How could a small protein grip a site built mostly from loops, where aromatic rings and methionines lay among charged side chains and exposed backbone? Covering the nonpolar groups meant displacing water, yet any polar group buried along the way needed a new partner. This was the problem posed to an 80-residue minibinder by an L,D-TPase catalytic domain-containing protein from the Microgenomates group.

Target: MGRKHIYVNLKTQTLSAYYGDELFMETPISSGLWGKTPTGEFTIWIKLRSTTMSGGSGADYYNLPNVPYVMFFSNSKVPASRGFSMHGTYWHNNFGHPMSHGCINMKTTDVAKLYEWANPQTDGNTTHSSKTNPGTKITIYNGS

Starting binder: QRRITDAESFLEVAFEANEKFANGELDEEEAAEYIIDRFDPDFAEELRKIVRENRHDPDVTYKILYKIQKRFGGGYLFNV

Co-folded model of the target and the binder:
């Protein structure tokens, strides 16, 4: 019996998800330009089936309604307030190339499957991790 | 040298600039200038004005990317 683990290789722009030694998914993704996606060991702390993502101010304001299948991750060095996530993407199809401000952009059909597979076990539209329902681990790294 | 004239050429140049950043050839500011230099002089100057006005902002590169993608009728190609 293995544990679930997600790996993101920023060099190859590839996500792979494992249950023990068993590969569940391997797919191209788009991470942040200019090295903006943090490396390290993370866990998923909340999943949202859909959410509006907005930020910035004045000329930098952005608003992306109905971003699908959002899984926020964090660790002690990169806390939840930094807002990093894996999520679906309806605005581009350039997976395999860095495209984002730091989040991991995924093809919506792929992340829909990953969302249901990943812990915390999905319960409704918003699912929080807890001590008894911890989030799936994510290793983000620059491979060779 | 190729000029940026549409969304496709913009993406090609942006991917190229990011590769040069990733291999240490350019820093982030130099990568922005690499992209800017491929536009017509009037728009390039408009983008350089944004850089000058925001030179202390660590997200200045994203500000110019937003400006560029609006020119091609796109929403938020480079986004969260």
């Amino acid at each position: 019996m293995g544990r679930k683990h997600i790996y993101v290789n920023l060099k190859t722009q590839t996500l792979s998800a494992y249950y023990g030694d068993e590969l569940f998914m391997e797919t191209p993704i788009s991470s942040g330009l200019w090295g903006k996606t943090p490396t390290g060991e993370f866990t998923i702390w909340i999943k949202l089936r859909s959410t509006t993502m907005s930020g910035g101010s004045g000329a930098d304001y952005y608003n992306l309604p109905n971003v699908p299948y959002v899984m926020f991750f964090s660790n002690s060095k990169v806390p939840a307030s930094r807002g990093f996530s894996m999520h679906g993407t309806y605005w581009h199809n350039n997976f395999g190339h860095p495209m984002s401000h730091g989040c991991i952009n995924m093809k919506t059909t792929d992340v829909a499957k990953l969302y249901e597979w990943a812990n915390p076990q999905t319960d409704g539209n918003t699912t929080h991790s807890s001590k008894t329902n911890p989030g799936t681990k994510i290793t983000i790294y620059n491979g060779s | 040298q190729r000029r940026i004239t549409d969304a496709e050429s913009f993406l090609e140049v942006a991917f190229e600039a990011n590769e040069k950043f990733a291999n240490g050839e350019l820093d982030e500011e130099e990568a922005a200038e690499y992209i800017i230099d491929r536009f017509d002089p009037d728009f390039a100057e408009e983008l350089r004005k944004i850089v000058r006005e925001n030179r202390h902002d660590p997200d200045v590169t994203y500000k110019i990317l937003y400006k560029i993608q609006k020119r091609f009728g796109g929403g938020y190609l480079f986004n969260v």

All structures and effects on binding described here were computed, not measured. Each step applied one or more swaps to the working design, meaning the best binder so far, and only improvements were carried forward.

## Step 1: Val80Ile

The binder's last residue, Val80, rested against target Met53, Tyr62 and Trp91, and shared a backbone hydrogen bond with Cys103. The binder with Val80Ile was predicted to underperform the working design. Isoleucine kept these contacts and added target Leu64, so the extra bulk may have fitted awkwardly despite touching more.

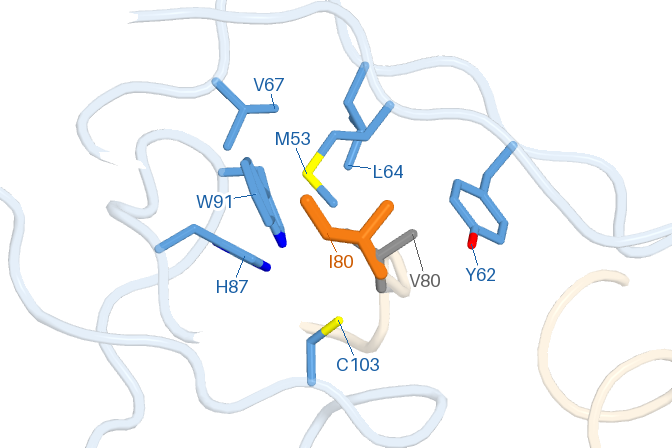
Val80Ile near target Met53, Tyr62 and Trp91, with the old side chain gray, the new one orange and target residues blue. Here and below, any dashes link polar atoms that lie close in one sampled model; the description keeps to bonds found in a majority of the models.

## Step 2: Asp59His

Asp59, in a binder loop, only grazed target His101. Swapping it for histidine would probably have compromised binding severely. No reliable bound arrangement emerged. Losing the negative charge may have mattered, but the faint original contact did not explain so large an effect.

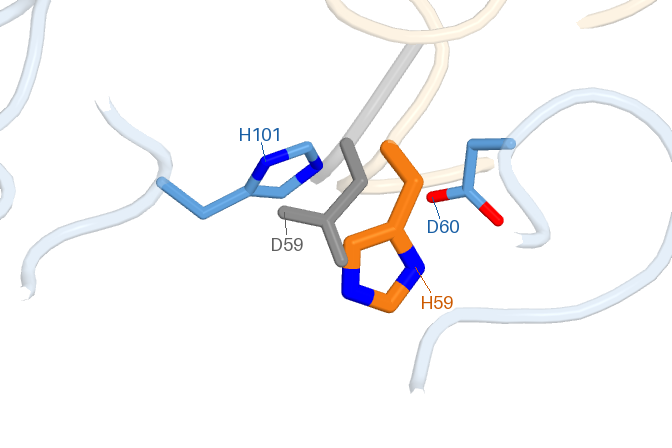
Asp59His beside target Asp60 and His101.

## Step 3: Leu11Val and Asp59Glu

Leu11, in the binder's first helix, lay against target Met99, while binder Asp59 skirted target His101. In the predictions, the doubly swapped form performed far worse than the working design. Glu59 hydrogen-bonded to target His101, but Val11 scarcely reached the surface, and binder Tyr62 lost its packing against target Leu33 and Trp34. Lost nonpolar contact perhaps outweighed the gains.

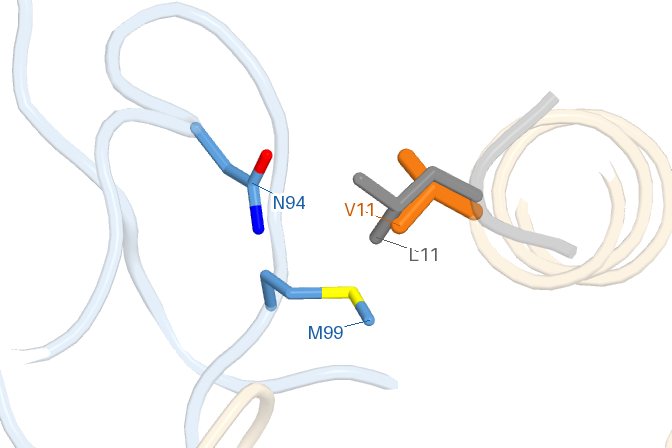
Leu11Val near target Asn94 and Met99.

## Step 4: Leu11Val and Val80Ala

These swaps shortened Leu11, which touched target Met99, and Val80, which met target Met53, Tyr62 and Trp91. The resulting binder was predicted to fall far short of the working design. Val11 touched only target Asn94, and Ala80 only target Tyr62, without the backbone bond to Cys103. Both regions appeared looser, though neither swap could be blamed alone.

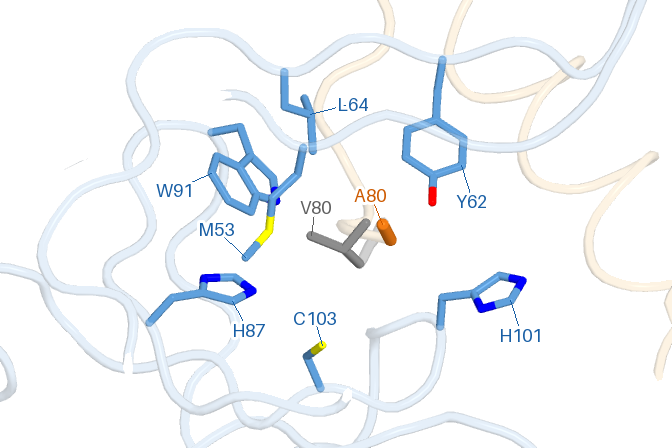
Val80Ala among target Met53, Tyr62, Trp91 and Cys103.

## Step 5: Ala17Asn and Phe21Ile

Ala17 and Phe21, in the binder's first helix, both leaned on target Trp34. With these swaps, binding was expected to suffer greatly. The variant could not be placed with confidence. Adding a polar amide while removing a ring plausibly spoiled the nonpolar seat for the tryptophan.

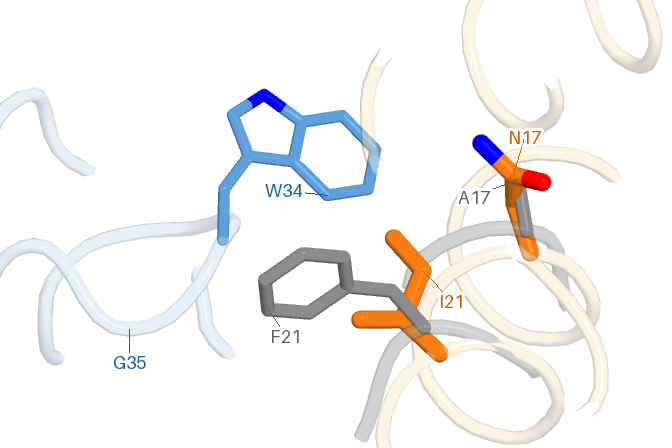
Ala17Asn and Phe21Ile, overlaid on the earlier design's pose, near target Trp34 and Gly35.

## Step 6: Tyr66His

Tyr66, in the binder's fourth helix, brushed target Asp60 and Tyr62. As modelled, the Tyr66His form performed worse than the working design. Histidine kept only the light touch on Asp60, suggesting that its smaller ring covered this edge less well.

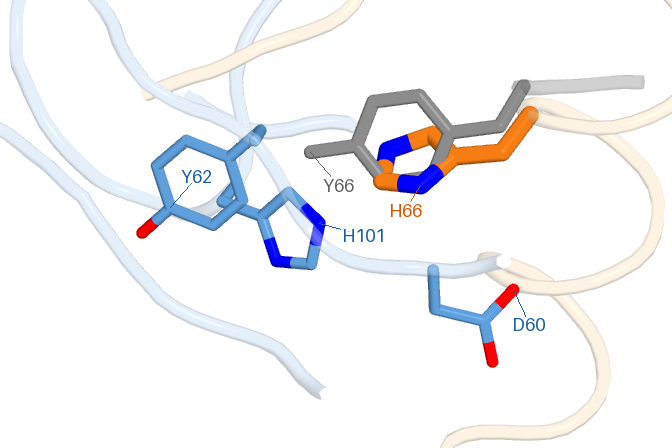
Tyr66His near target Asp60, Tyr62 and His101.

## Step 7: Phe15Arg

Phe15, in the binder's first helix, spanned target Asn94, His97 and Met99. The binder with Phe15Arg trailed the working design by a wide predicted margin. Arginine retained only His97, and binder Tyr62 stopped packing against target Leu33 and Trp34. A flexible, charged chain was probably a poor substitute for a flat hydrophobic face.

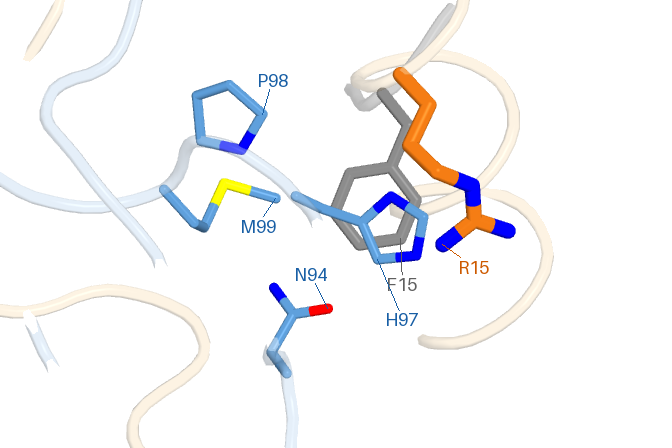
Phe15Arg beside target Asn94, His97 and Met99.

## Step 8: Phe15Leu and Phe78Val

Binder Phe15 shared target Met99 with Phe78, which sat in the binder's tail and also covered target Leu33. Making both swaps was expected to weaken binding sharply. No dependable complex was obtained. Both replacements were nonpolar, so size or ring shape seemed to matter in at least one place.

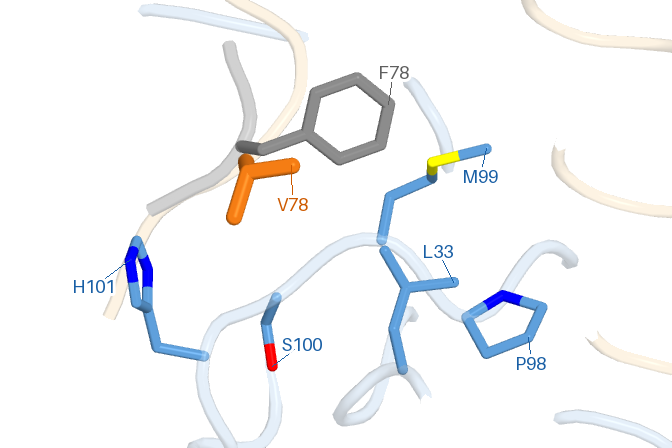
Phe78Val near target Leu33, Met99 and His101.

## Step 9: Tyr66His and Phe78Gln

Binder Tyr66 lightly met target Asp60 and Tyr62, while binder Phe78 covered target Leu33 and Met99. This form was computed to perform far worse than the working design, and its placement was uncertain. Since Tyr66His alone had cost less, a polar glutamine facing that greasy patch probably added to the harm.

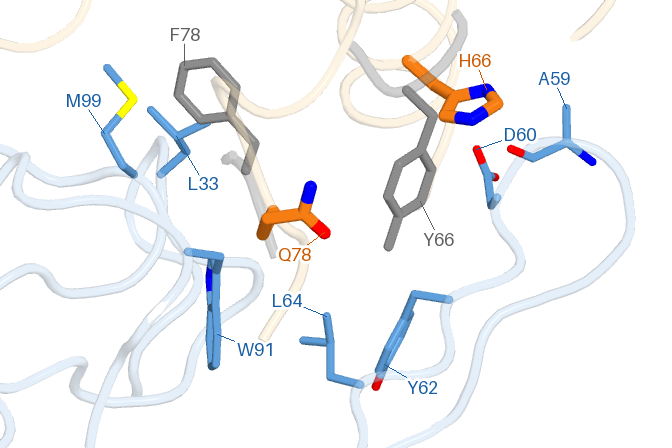
Phe78Gln and Tyr66His with target Leu33, Asp60, Tyr62 and Met99.

## Step 10: Ala14Gly

Ala14, in the binder's first helix, just reached target Trp34. The binder with Ala14Gly roughly matched the working design in predicted binding and was not adopted. Glycine made no lasting contact, so the methyl group apparently contributed little. Binder Val80 also lost its backbone bond to target Cys103, at no evident cost.

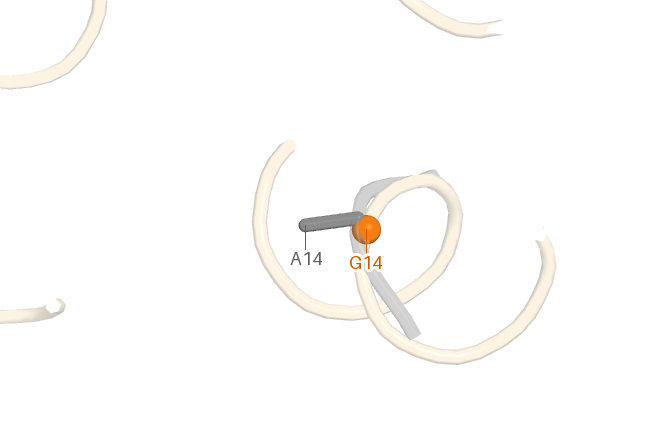
Ala14Gly, with no target residue near enough to draw.

## Step 11: Tyr62Asp and Tyr66Gly

The binder's own Tyr62, in the fourth helix, nestled among target Leu33, Trp34, Lys36, Ser100 and His101, hydrogen-bonding to the backbones of Leu33 and Ser100. Binder Tyr66 grazed target Asp60 and Tyr62. Replacing both was predicted to damage binding heavily. No trustworthy arrangement was found. Losing the ring and hydroxyl at position 62 was a likely cause, though glycine could also have destabilized the helix.

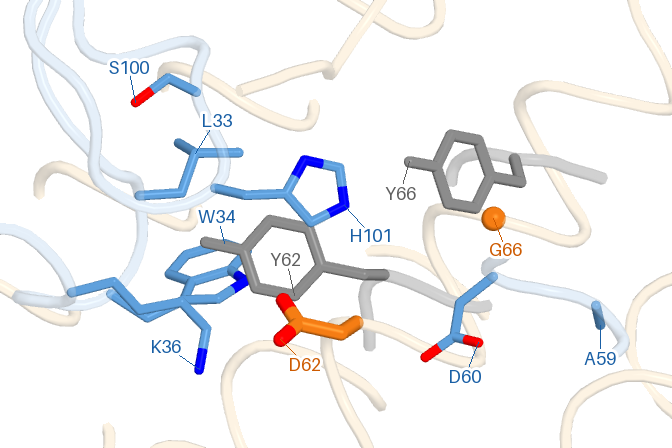
Tyr62Asp and Tyr66Gly near target Leu33, Trp34, Asp60 and Ser100.

## Step 12: Ala31Lys

Ala31, in the binder's second helix, sat against target Trp34. The Ala31Lys form fared far worse than the working design in the calculations. Its position on the target remained unresolved. A long, charged side chain probably could not fit where a methyl group had met the tryptophan.

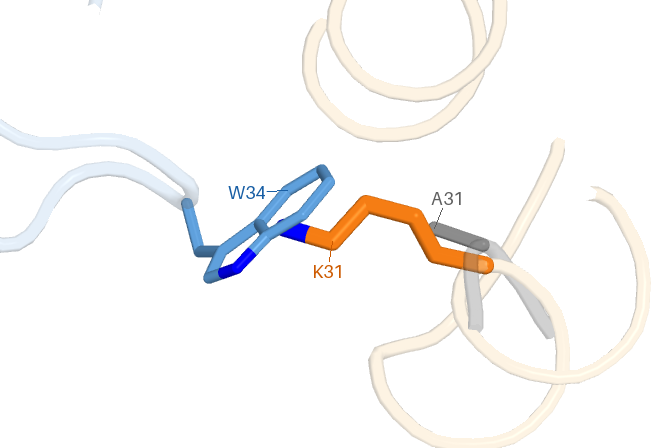
Ala31Lys, overlaid on the earlier design's pose, beside target Trp34.

## Step 13: Phe21Met and Leu77Lys

Binder Phe21 pressed on target Trp34, while Leu77 in the tail skimmed target Trp91, His92 and Met99. The binder with both swaps was predicted to underperform the working design badly. It had no convincing bound structure. As in step 5, a ring beside Trp34 had gone, but again the companion swap could have been responsible.

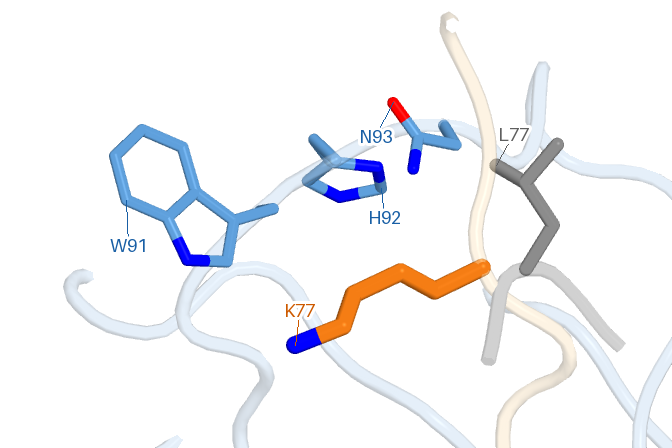
Leu77Lys near target Trp91, His92 and Asn93.

## Step 14: Tyr76Asn

Tyr76, in the binder's tail, lay on target Tyr62 and Leu64. Swapping it for asparagine was predicted to improve binding greatly, and this variant became the working design.

Asn76 only brushed target Trp91. However, the backbones of binder Phe78 and Asn79 gained hydrogen bonds to target His101, and Asn79 now reached target Tyr62. Binder Leu11 left target Met99, and binder Glu28 lost its salt bridge to target Lys36. Removing the bulky ring probably let the tail settle into a better fit, worth more than the contacts surrendered.

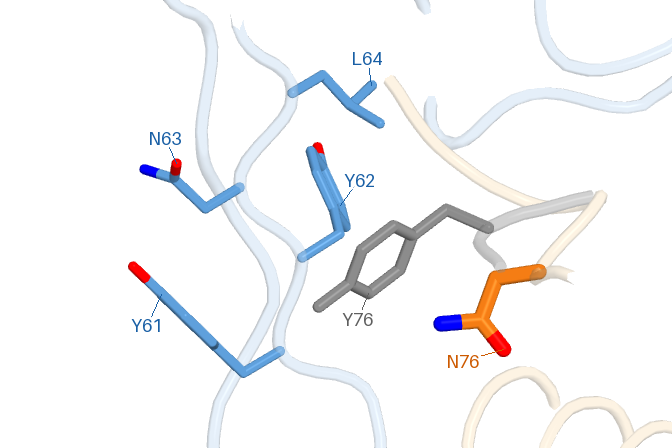
Tyr76Asn near target Tyr61, Tyr62 and Leu64.

## Step 15: Tyr62His and Leu77Arg

Binder Tyr62 still bridged the backbones of target Leu33 and Ser100, and binder Leu77 now rested on target His92. The form with both swaps performed far worse than the new working design in the predictions. It could not be positioned reliably. Histidine may have been too short to reproduce tyrosine's bridge, or a positive charge at position 77 may have been unwelcome.

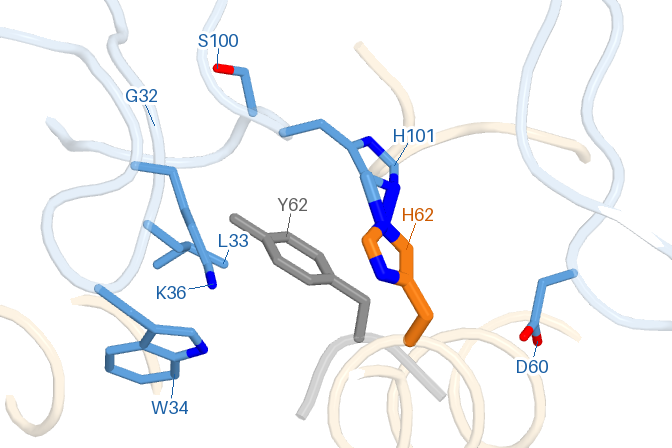
Tyr62His among target Leu33, Trp34, Ser100 and His101.

## Step 16: Phe15Asn and Val80Thr

Binder Phe15 covered target Asn94, His97 and Met99, while Val80 was now enclosed by target Met53, Tyr62, Leu64, His87, Trp91 and Cys103. The binder with these swaps was computed to lag far behind the working design. Asn15 hydrogen-bonded to target His97, and Thr80 to target His87 and Asn105, but packing shrank at both positions. The new bonds perhaps failed to repay the cost of stripping water from polar groups.

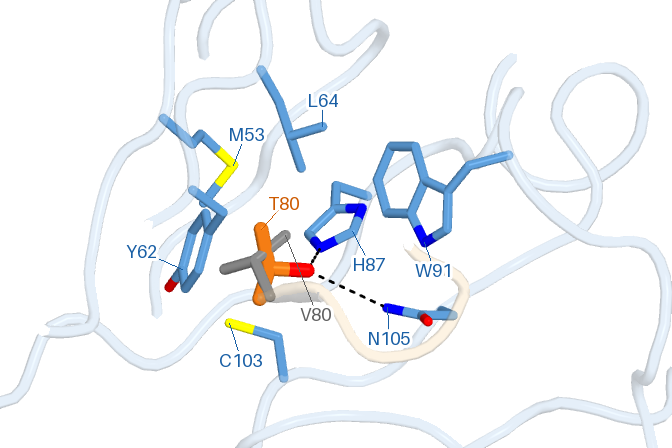
Val80Thr near target His87, Cys103 and Asn105.

## Step 17: Asn79Ala and Val80Ala

Binder Asn79 touched target Tyr62, Leu64 and Trp91 and bonded through its backbone to His101, while binder Val80 filled the pocket by target Cys103. Trimming both to alanine was expected to improve binding, and the pair was carried forward.

Ala79 stayed against target Tyr62 and Leu64, its backbone now bonding to Trp91. Ala80 kept target Trp91 and the Cys103 backbone bond, and binder Lys63 gained contact with target Ala59. Smaller side chains may have let the tail seat more comfortably. Val80Ala had also featured in the large loss of step 4, so its value could not be separated from its context.

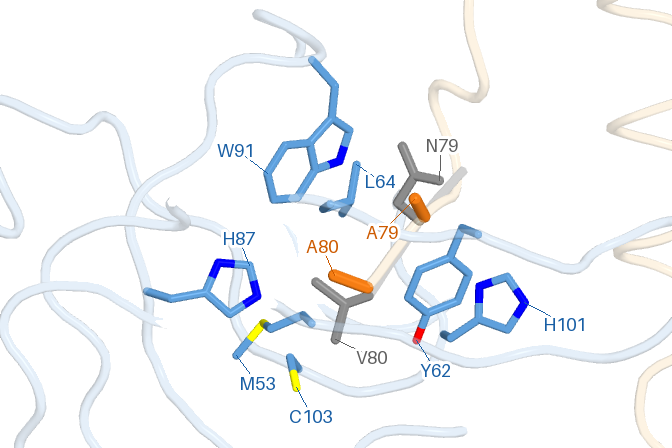
Asn79Ala and Val80Ala near target Tyr62, Leu64, Trp91 and Cys103.

## What the predictions favored

The best design overall carried Tyr76Asn, Asn79Ala and Val80Ala, and was predicted to bind far better than the start, with a confidently modelled interface.

Final binder: QRRITDAESFLEVAFEANEKFANGELDEEEAAEYIIDRFDPDFAEELRKIVRENRHDPDVTYKILYKIQKRFGGGNLFAA

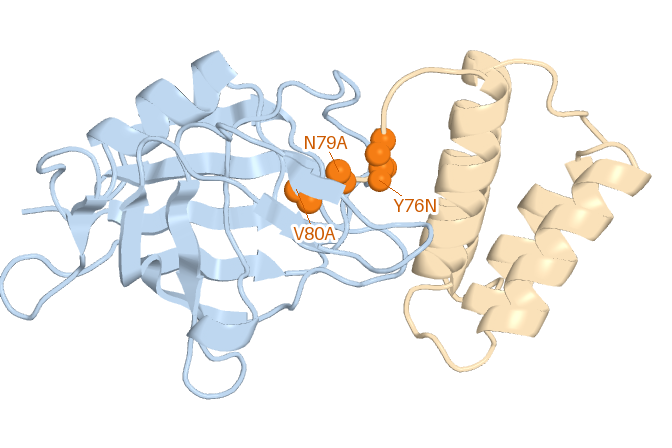
The whole final complex, with the target pale blue, the binder pale orange and side chains that differ from the start as orange spheres.

The predictions favored a nonpolar cradle for target Trp34, including binder Phe21 and a small Ala31, with binder Asn18 bonding to the tryptophan's backbone. They favored tyrosine at binder position 62, bridging target Leu33 and Ser100, and phenylalanines at binder positions 15 and 78 around target Met99. The evidence for positions 21, 62 and 78 came only from paired swaps, and position 18 was never varied. Binder Tyr66 was worth keeping, as was Asp59, which ended in a salt bridge with target Lys36.

In the binder's tail, the preference was for compact side chains, with asparagine at 76 and alanines together at 79 and 80, leaving the backbone to bond with target Trp91, His101 and Cys103. The changes to avoid were extra bulk at position 80, charged residues at 15 or 31, and smaller or polar replacements for the rings facing target Leu33, Trp34 and Met99.